Design review of a minibinder against macrophage migration inhibitory factor

The target is macrophage migration inhibitory factor (MIF) from Clostridia.

Target sequence: MPYIQISMSEKLDDKKIESLKAMLGEKIALLPGKSEAVLMIQIDDGKTMFFAGEAGKCAMVQVHLYKESPKEAKALFSSEVLKSLSEMADLPIDRIFLNFAEHSEWATRGSLK

Starting binder sequence: SLNSAEFYRRLMKNEKFRELMIKLQRVIQELQQEVKNGKDPKKARRLVMEAAELIEDAMFEAEDNMPEEVARRAQIILNRIMRQIEALAKQ

This is the structural model for those sequences.
Amino acid sequence: MPYIQISMSEKLDDKKIESLKAMLGEKIALLPGKSEAVLMIQIDDGKTMFFAGEAGKCAMVQVHLYKESPKEAKALFSSEVLKSLSEMADLPIDRIFLNFAEHSEWATRGSLK
Amino acid sequence: SLNSAEFYRRLMKNEKFRELMIKLQRVIQELQQEVKNGKDPKKARRLVMEAAELIEDAMFEAEDNMPEEVARRAQIILNRIMRQIEALAKQ
């Protein structure tokens, strides 16, 4: 069960938003046992954001996972997502960050797992 | 390394893992019928979601309660099954 939230300073058009969604759906399969079929994505573009005291041209990717994924899989996922986001959104790679939050509990279909 | 017979014996010895795989088999059979008949895309989507959850649960059951070699092999098989389910649902 994955949930990915992306916050971006720059506004993206609908075509780029769809491409980003499609890319995340493809890359989530790099994490064992994860699937687009249960992937939730939230994209918050056009946000007031600062990094290192400078406005704009930045993004933060939060990847929430039910339980732990292998470190090597997370590393590959991170590299591929960050590169693709940088290219798709025309953002400097050194102003995009990604973290993982691995949760021991997840509720689905009205009940705790 | 484990031969195939010993591998499956260890997998199916775990009662919870066995229950998850039985449920998964039933969900896959229902999905195959729904794709064949093509009548209810909402039901097909729900069946794919159920399969994805069962596969994830089975993988963690193996990881938490079985030797590392067994869990790693189970992960490979379960991920392959998930890819097949996704391909089936795209028809």

Nothing here is measured; all structures and outcomes are predictions.

Step 1 makes the edits F60H and E86N, which reduce predicted binding relative to the starting design, the first incumbent. Binder Phe60 rests against target Tyr66 and Lys67; histidine keeps the Lys67 contact and hydrogen-bonds to target Lys34 and the Tyr66 backbone. Binder Asn86 loses the glutamate's hydrogen bond to target Ser35. Either edit could be responsible, and both are dropped.

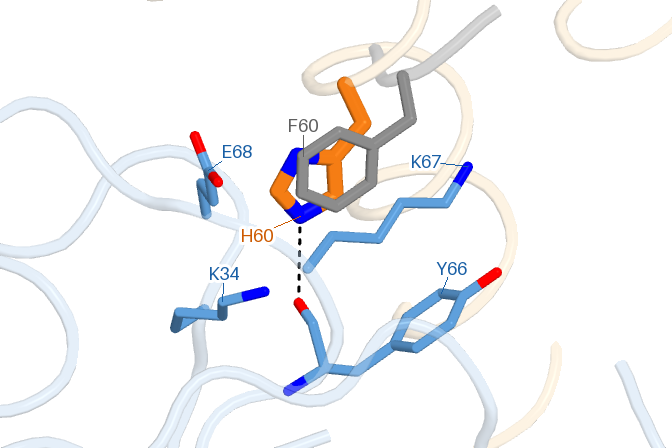
F60H, with the old side chain in gray, the new one in orange, and target Lys34, Tyr66, Lys67 and Glu68 in blue. Throughout, dashed lines are the polar contacts of just the one model drawn; the text follows the consensus of the predictions, so the two can differ.

With E86H in step 2, the modelled complex seems more loosely bound. Histidine only grazes target Ser35 and Ala37, and the hydrogen bond to Ser35 is gone. The serine appears to prefer a flexible carboxylate as its partner.

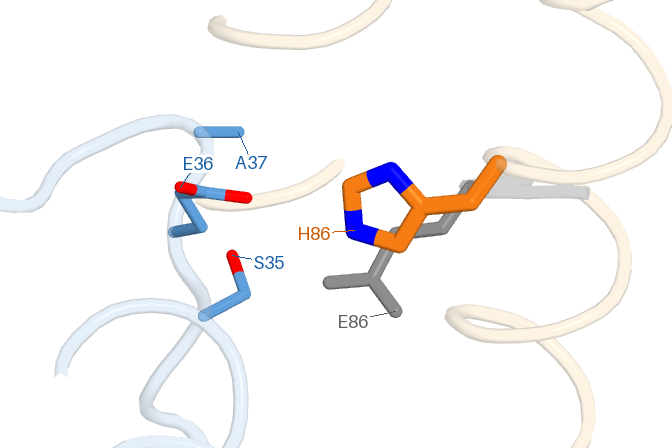
E86H beside target Ser35, Glu36 and Ala37.

Carrying A52Y in step 3, the binder is predicted to be severely impaired in binding. Binder Ala52 fits against target Val38, whereas tyrosine lies against Ser35 and Ala37. Binder Met49, Met82 and Arg83 lose contacts with the same loop, suggesting too little room for a ring.

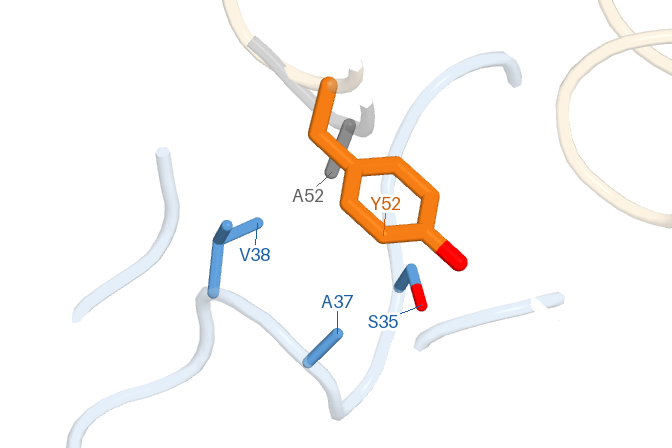
A52Y beside target Ser35, Ala37 and Val38.

Step 4 introduces E53R and D57N. Predicted affinity for the target is much worse. Binder Glu53 and Asp57 form salt bridges with target Arg109 and Lys113, respectively. The variant cannot be placed reliably, plausibly because it removes both acids and brings a positive charge to a positive patch.

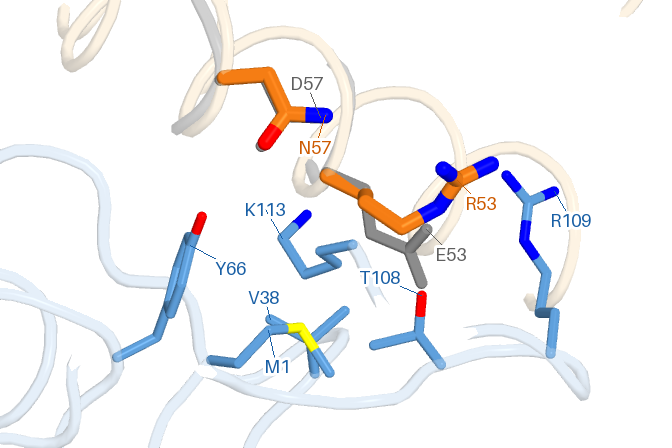
E53R and D57N laid onto the incumbent's pose, near target Met1, Arg109 and Lys113.

In step 5, what E56D does to predicted binding is reduce it. Binder Glu56 forms a salt bridge with target Lys34, hydrogen-bonds to the backbone of target Met1, and rests against Met1 and Tyr66. Aspartate keeps only the salt bridge, so reach seems to matter even when charge is preserved.

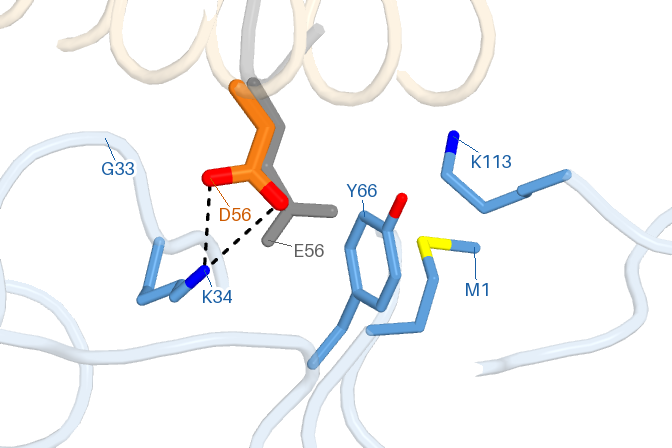
E56D beside target Met1, Lys34 and Tyr66.

With F60Y and E86W in step 6, the modelled complex seems far more loosely bound. Binder Tyr60 adds hydrogen bonds to target Lys34 and the backbone of Tyr66 and Glu68, while binder Trp86 trades the bond to target Ser35 for contact with Ala37. Binder Asp64 also loses its salt bridge to target Lys67. The losses apparently outweigh the new bonds.

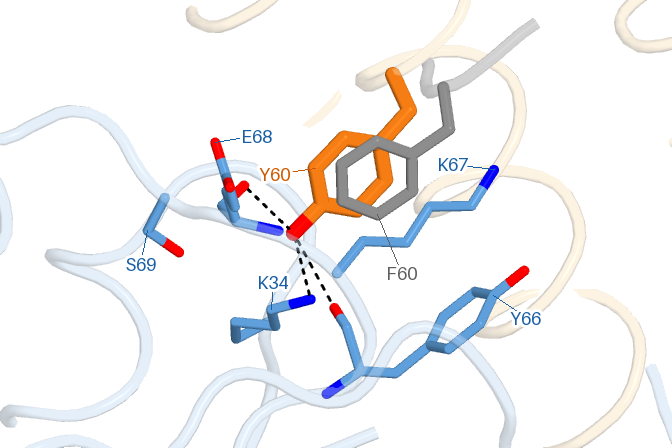
F60Y beside target Lys34, Tyr66, Lys67 and Glu68.

Carrying N79S and E86T in step 7, the binder is expected to bind less well than the incumbent. Binder Asn79 touches target Pro32 and hydrogen-bonds to the Gly33 backbone. Neither new residue holds a lasting contact, probably because both are too short to reach this loop.

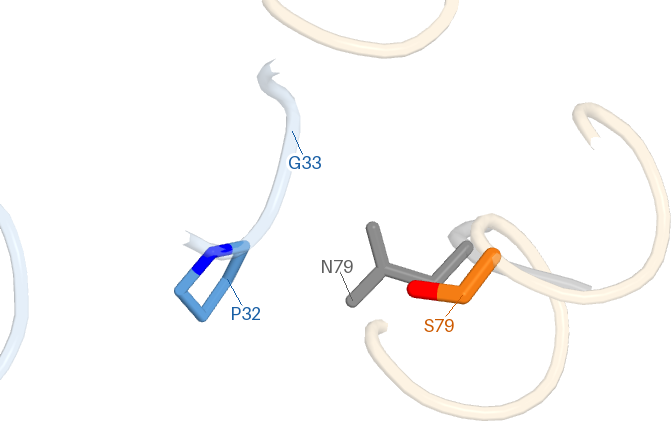
N79S beside target Pro32 and Gly33.

Step 8 introduces F60N, and computed affinity worsens. Asparagine still touches target Lys67 but leaves Tyr66, as does binder Glu56. A small amide seems a poor substitute for the broad face of a ring.

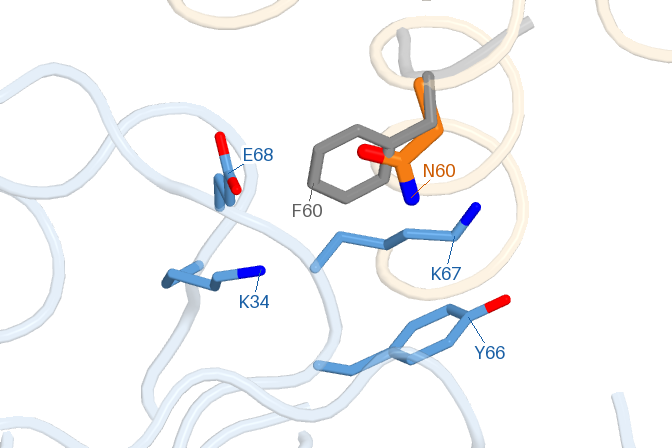
F60N beside target Tyr66 and Lys67.

In step 9, the effect of A52H with M82Y is to reduce predicted binding. Binder His52 leaves target Val38 and hydrogen-bonds to Ser35, while binder Tyr82 keeps the methionine's Ser35 contact and bonds to the backbone of target Lys34. Binder Glu56 and Met59 lose packing, so the added bulk may disturb the surrounding fit.

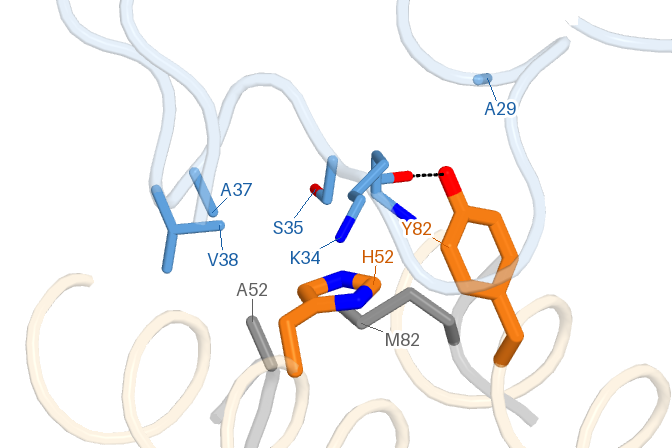
A52H and M82Y beside target Lys34, Ser35 and Val38.

With E56P in step 10, the complex is predicted to be far more loosely bound. No dependable bound arrangement emerges. Proline cannot reproduce the glutamate's bonds to target Met1 and Lys34, and it probably also distorts the binder's third helix, which supplies much of the interface.

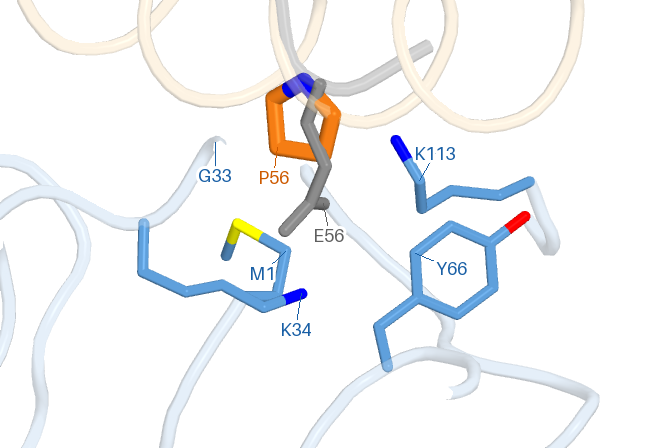
E56P laid onto the incumbent's pose, near target Met1, Lys34 and Tyr66.

Carrying E63Y in step 11, the binder is improved in predicted binding. Binder Glu63 has no lasting contact, but tyrosine settles against target Pro32 and Pro70. Aromatic rings pack well on proline, which likely explains the gain. Binder Glu53 takes over the salt bridge to target Lys113 from binder Asp57, and binder Glu68 comes near the like-charged target Glu72. This variant becomes the incumbent.

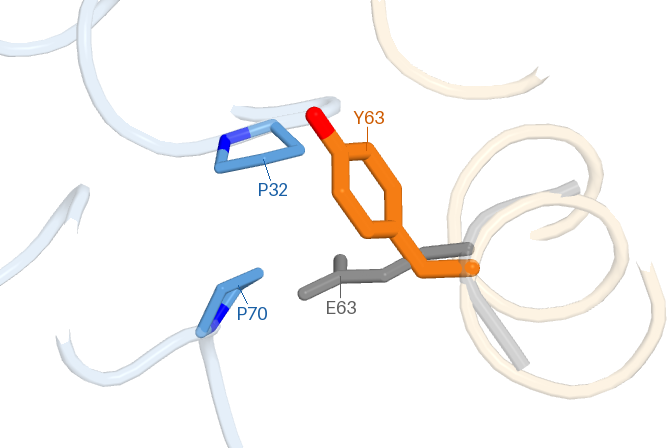
E63Y beside target Pro32 and Pro70, with the old binder laid onto the new pose.

Step 12 adds E53Y and E69P to the new incumbent. Predicted affinity is much worse. Binder Tyr53 lies against target Met1, Val38, Thr108 and Arg109, but gives up the glutamate's hydrogen bond to Thr108 and salt bridges to Arg109 and Lys113. Binder position 69 has no stable target contact before or after, though proline could disturb the fourth helix.

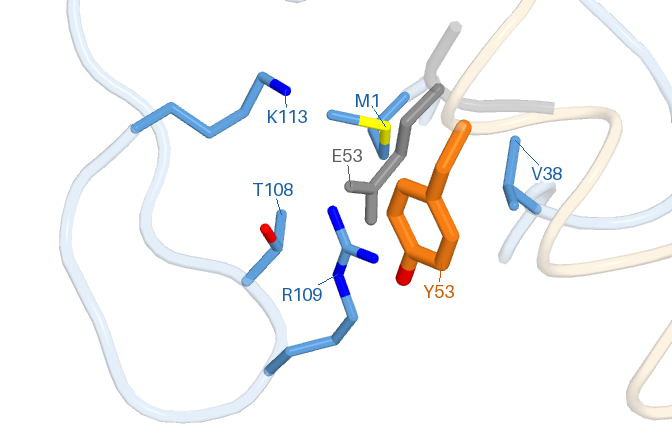
E53Y beside target Met1, Val38, Thr108, Arg109 and Lys113.

In step 13, M59A reduces predicted binding relative to the incumbent. Binder Met59 covers target Pro32 and Gly33, while alanine reaches only Pro32. Since glycine has no side chain, the binder probably needs a long one to fill the space.

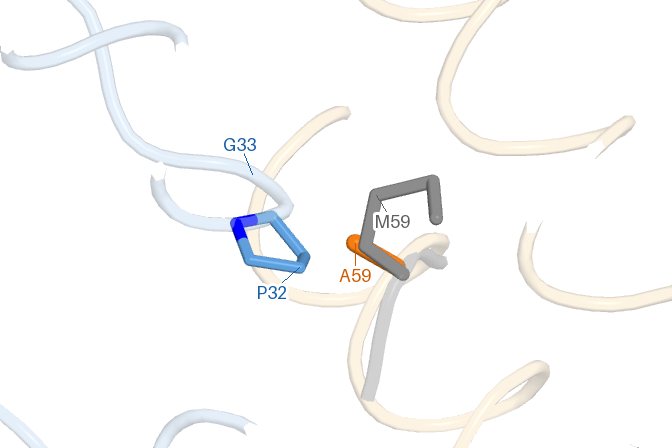
M59A beside target Pro32 and Gly33.

With A58M and F60H in step 14, the modelled complex seems about as tightly bound as before. Binder position 58 makes no lasting contact either way. Binder His60 keeps touching target Lys67 and replaces packing against Tyr66 with hydrogen bonds to target Lys34 and the backbone of Tyr66 and Glu68. This may be an even exchange, and the incumbent stays.

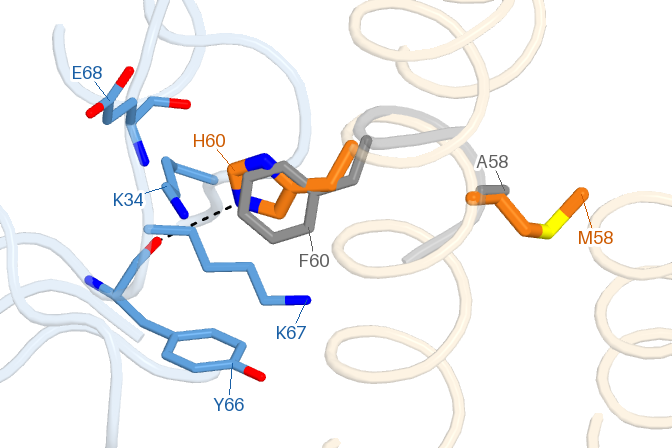
F60H and A58M, with target Lys34, Tyr66, Lys67 and Glu68.

Carrying A52V and E53R in step 15, the binder is greatly impaired in predicted binding. Binder Val52 keeps contact with target Val38 and adds Ser35. Binder Arg53 loses the glutamate's salt bridges and sits close to target Arg109, while binder Tyr63 slips off target Pro32. Charge repulsion is a likely cause, though crowding by valine may contribute.

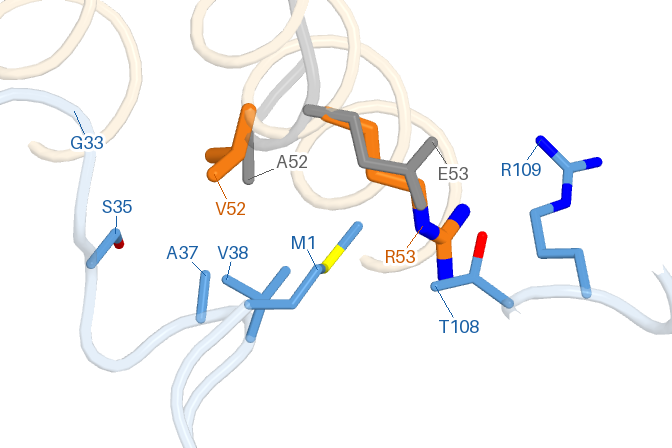
E53R and A52V beside target Met1, Ser35, Val38 and Arg109.

Step 16 introduces E53Y and Q75F, and expected affinity worsens. Binder Tyr53 again exchanges polar bonds for packing. Binder Gln75 touches target Pro32 and hydrogen-bonds to the Leu30 backbone; phenylalanine cannot make that bond and finds no stable contact. Binder Tyr63 also leaves Pro32, so a poorer hold around that proline may be part of the cost.

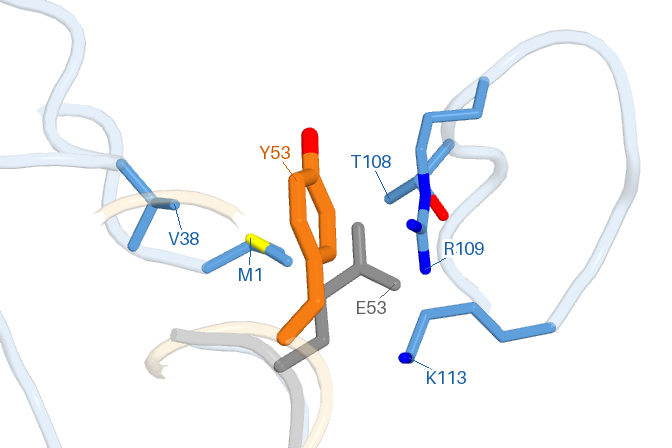
E53Y with target Met1, Val38, Thr108, Arg109 and Lys113.

In step 17, what E50S with M59K does to predicted binding is reduce it sharply. The variant has no reliable placement, so its contacts cannot explain the result. Serine removes the charge that pairs binder Glu50 with target Arg109, and lysine would put a charge against the uncharged target Pro32 and Gly33. Either could be costly.

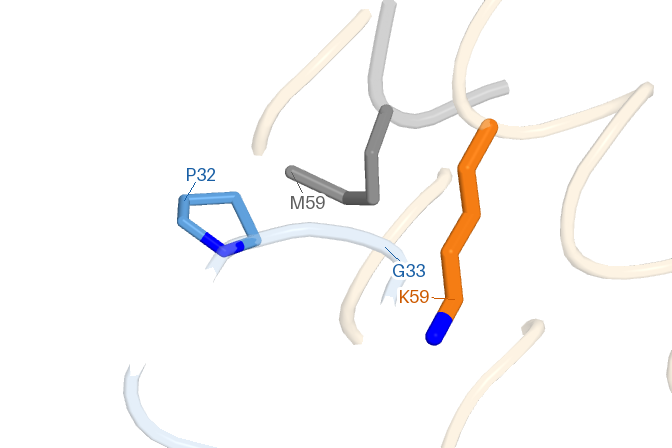
M59K with target Pro32 and Gly33.

With E50D and E53Y in step 18, the modelled complex seems more tightly bound, and both edits are kept. Binder Asp50 preserves the salt bridge to target Arg109. Binder Tyr53 lies against target Met1, Val38, Thr108 and Arg109 and, unlike in steps 12 and 16, also touches Lys113 and hydrogen-bonds to Thr108. Binder Asp57 regains its bridge to Lys113, as it does in those steps. The shorter acid may let the ring settle, or the earlier partner edits may have masked a useful tyrosine; neither edit is tested alone.

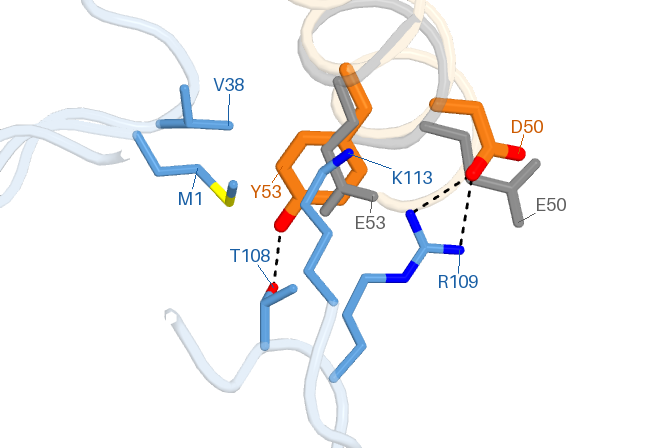
E53Y and E50D beside target Met1, Val38, Thr108, Arg109 and Lys113.

The best design overall carries E50D, E53Y and E63Y, and is predicted to bind far better than the start, with a confidently modelled interface.

Final binder sequence: SLNSAEFYRRLMKNEKFRELMIKLQRVIQELQQEVKNGKDPKKARRLVMDAAYLIEDAMFEAYDNMPEEVARRAQIILNRIMRQIEALAKQ

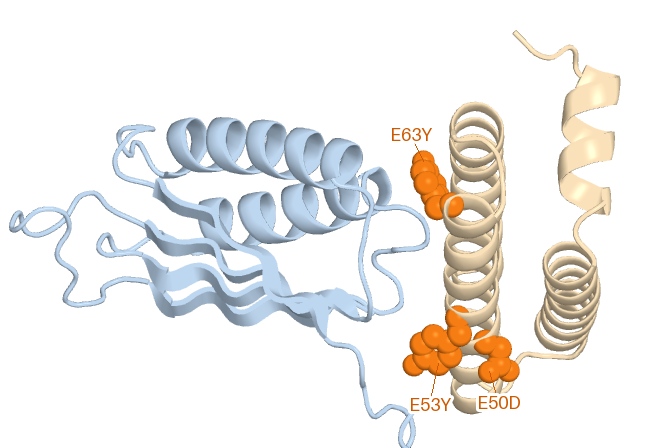
The final complex, with the target pale blue, the binder pale orange and the side chains changed by E50D, E53Y and E63Y as orange spheres.

The predictions favor a binder whose third helix combines acids with broad packing surfaces. Acids at binder positions 50 and 57 meet target Arg109 and Lys113, and glutamate at 56 has the length to reach both target Lys34 and Met1. Tyrosine at 63 covers target Pro32 and Pro70, and is the only gain isolated by a single edit; tyrosine at 53 is favored only alongside Asp50. Binder position 59 suits a long nonpolar side chain, 60 a ring such as phenylalanine or perhaps histidine, and 52 a small alanine against target Val38.

On the binder's fourth helix, the predictions favor keeping the polar Gln75, Asn79 and Glu86, which in the final model bond to the target backbone around Ala29, Leu30 and Ala37. They argue against bulk at binder position 52, shorter side chains at 56 or 59, and replacing Glu86. Positive charge at 53 or 59 and proline within the interface helices also look best avoided, although that evidence comes mostly from paired edits.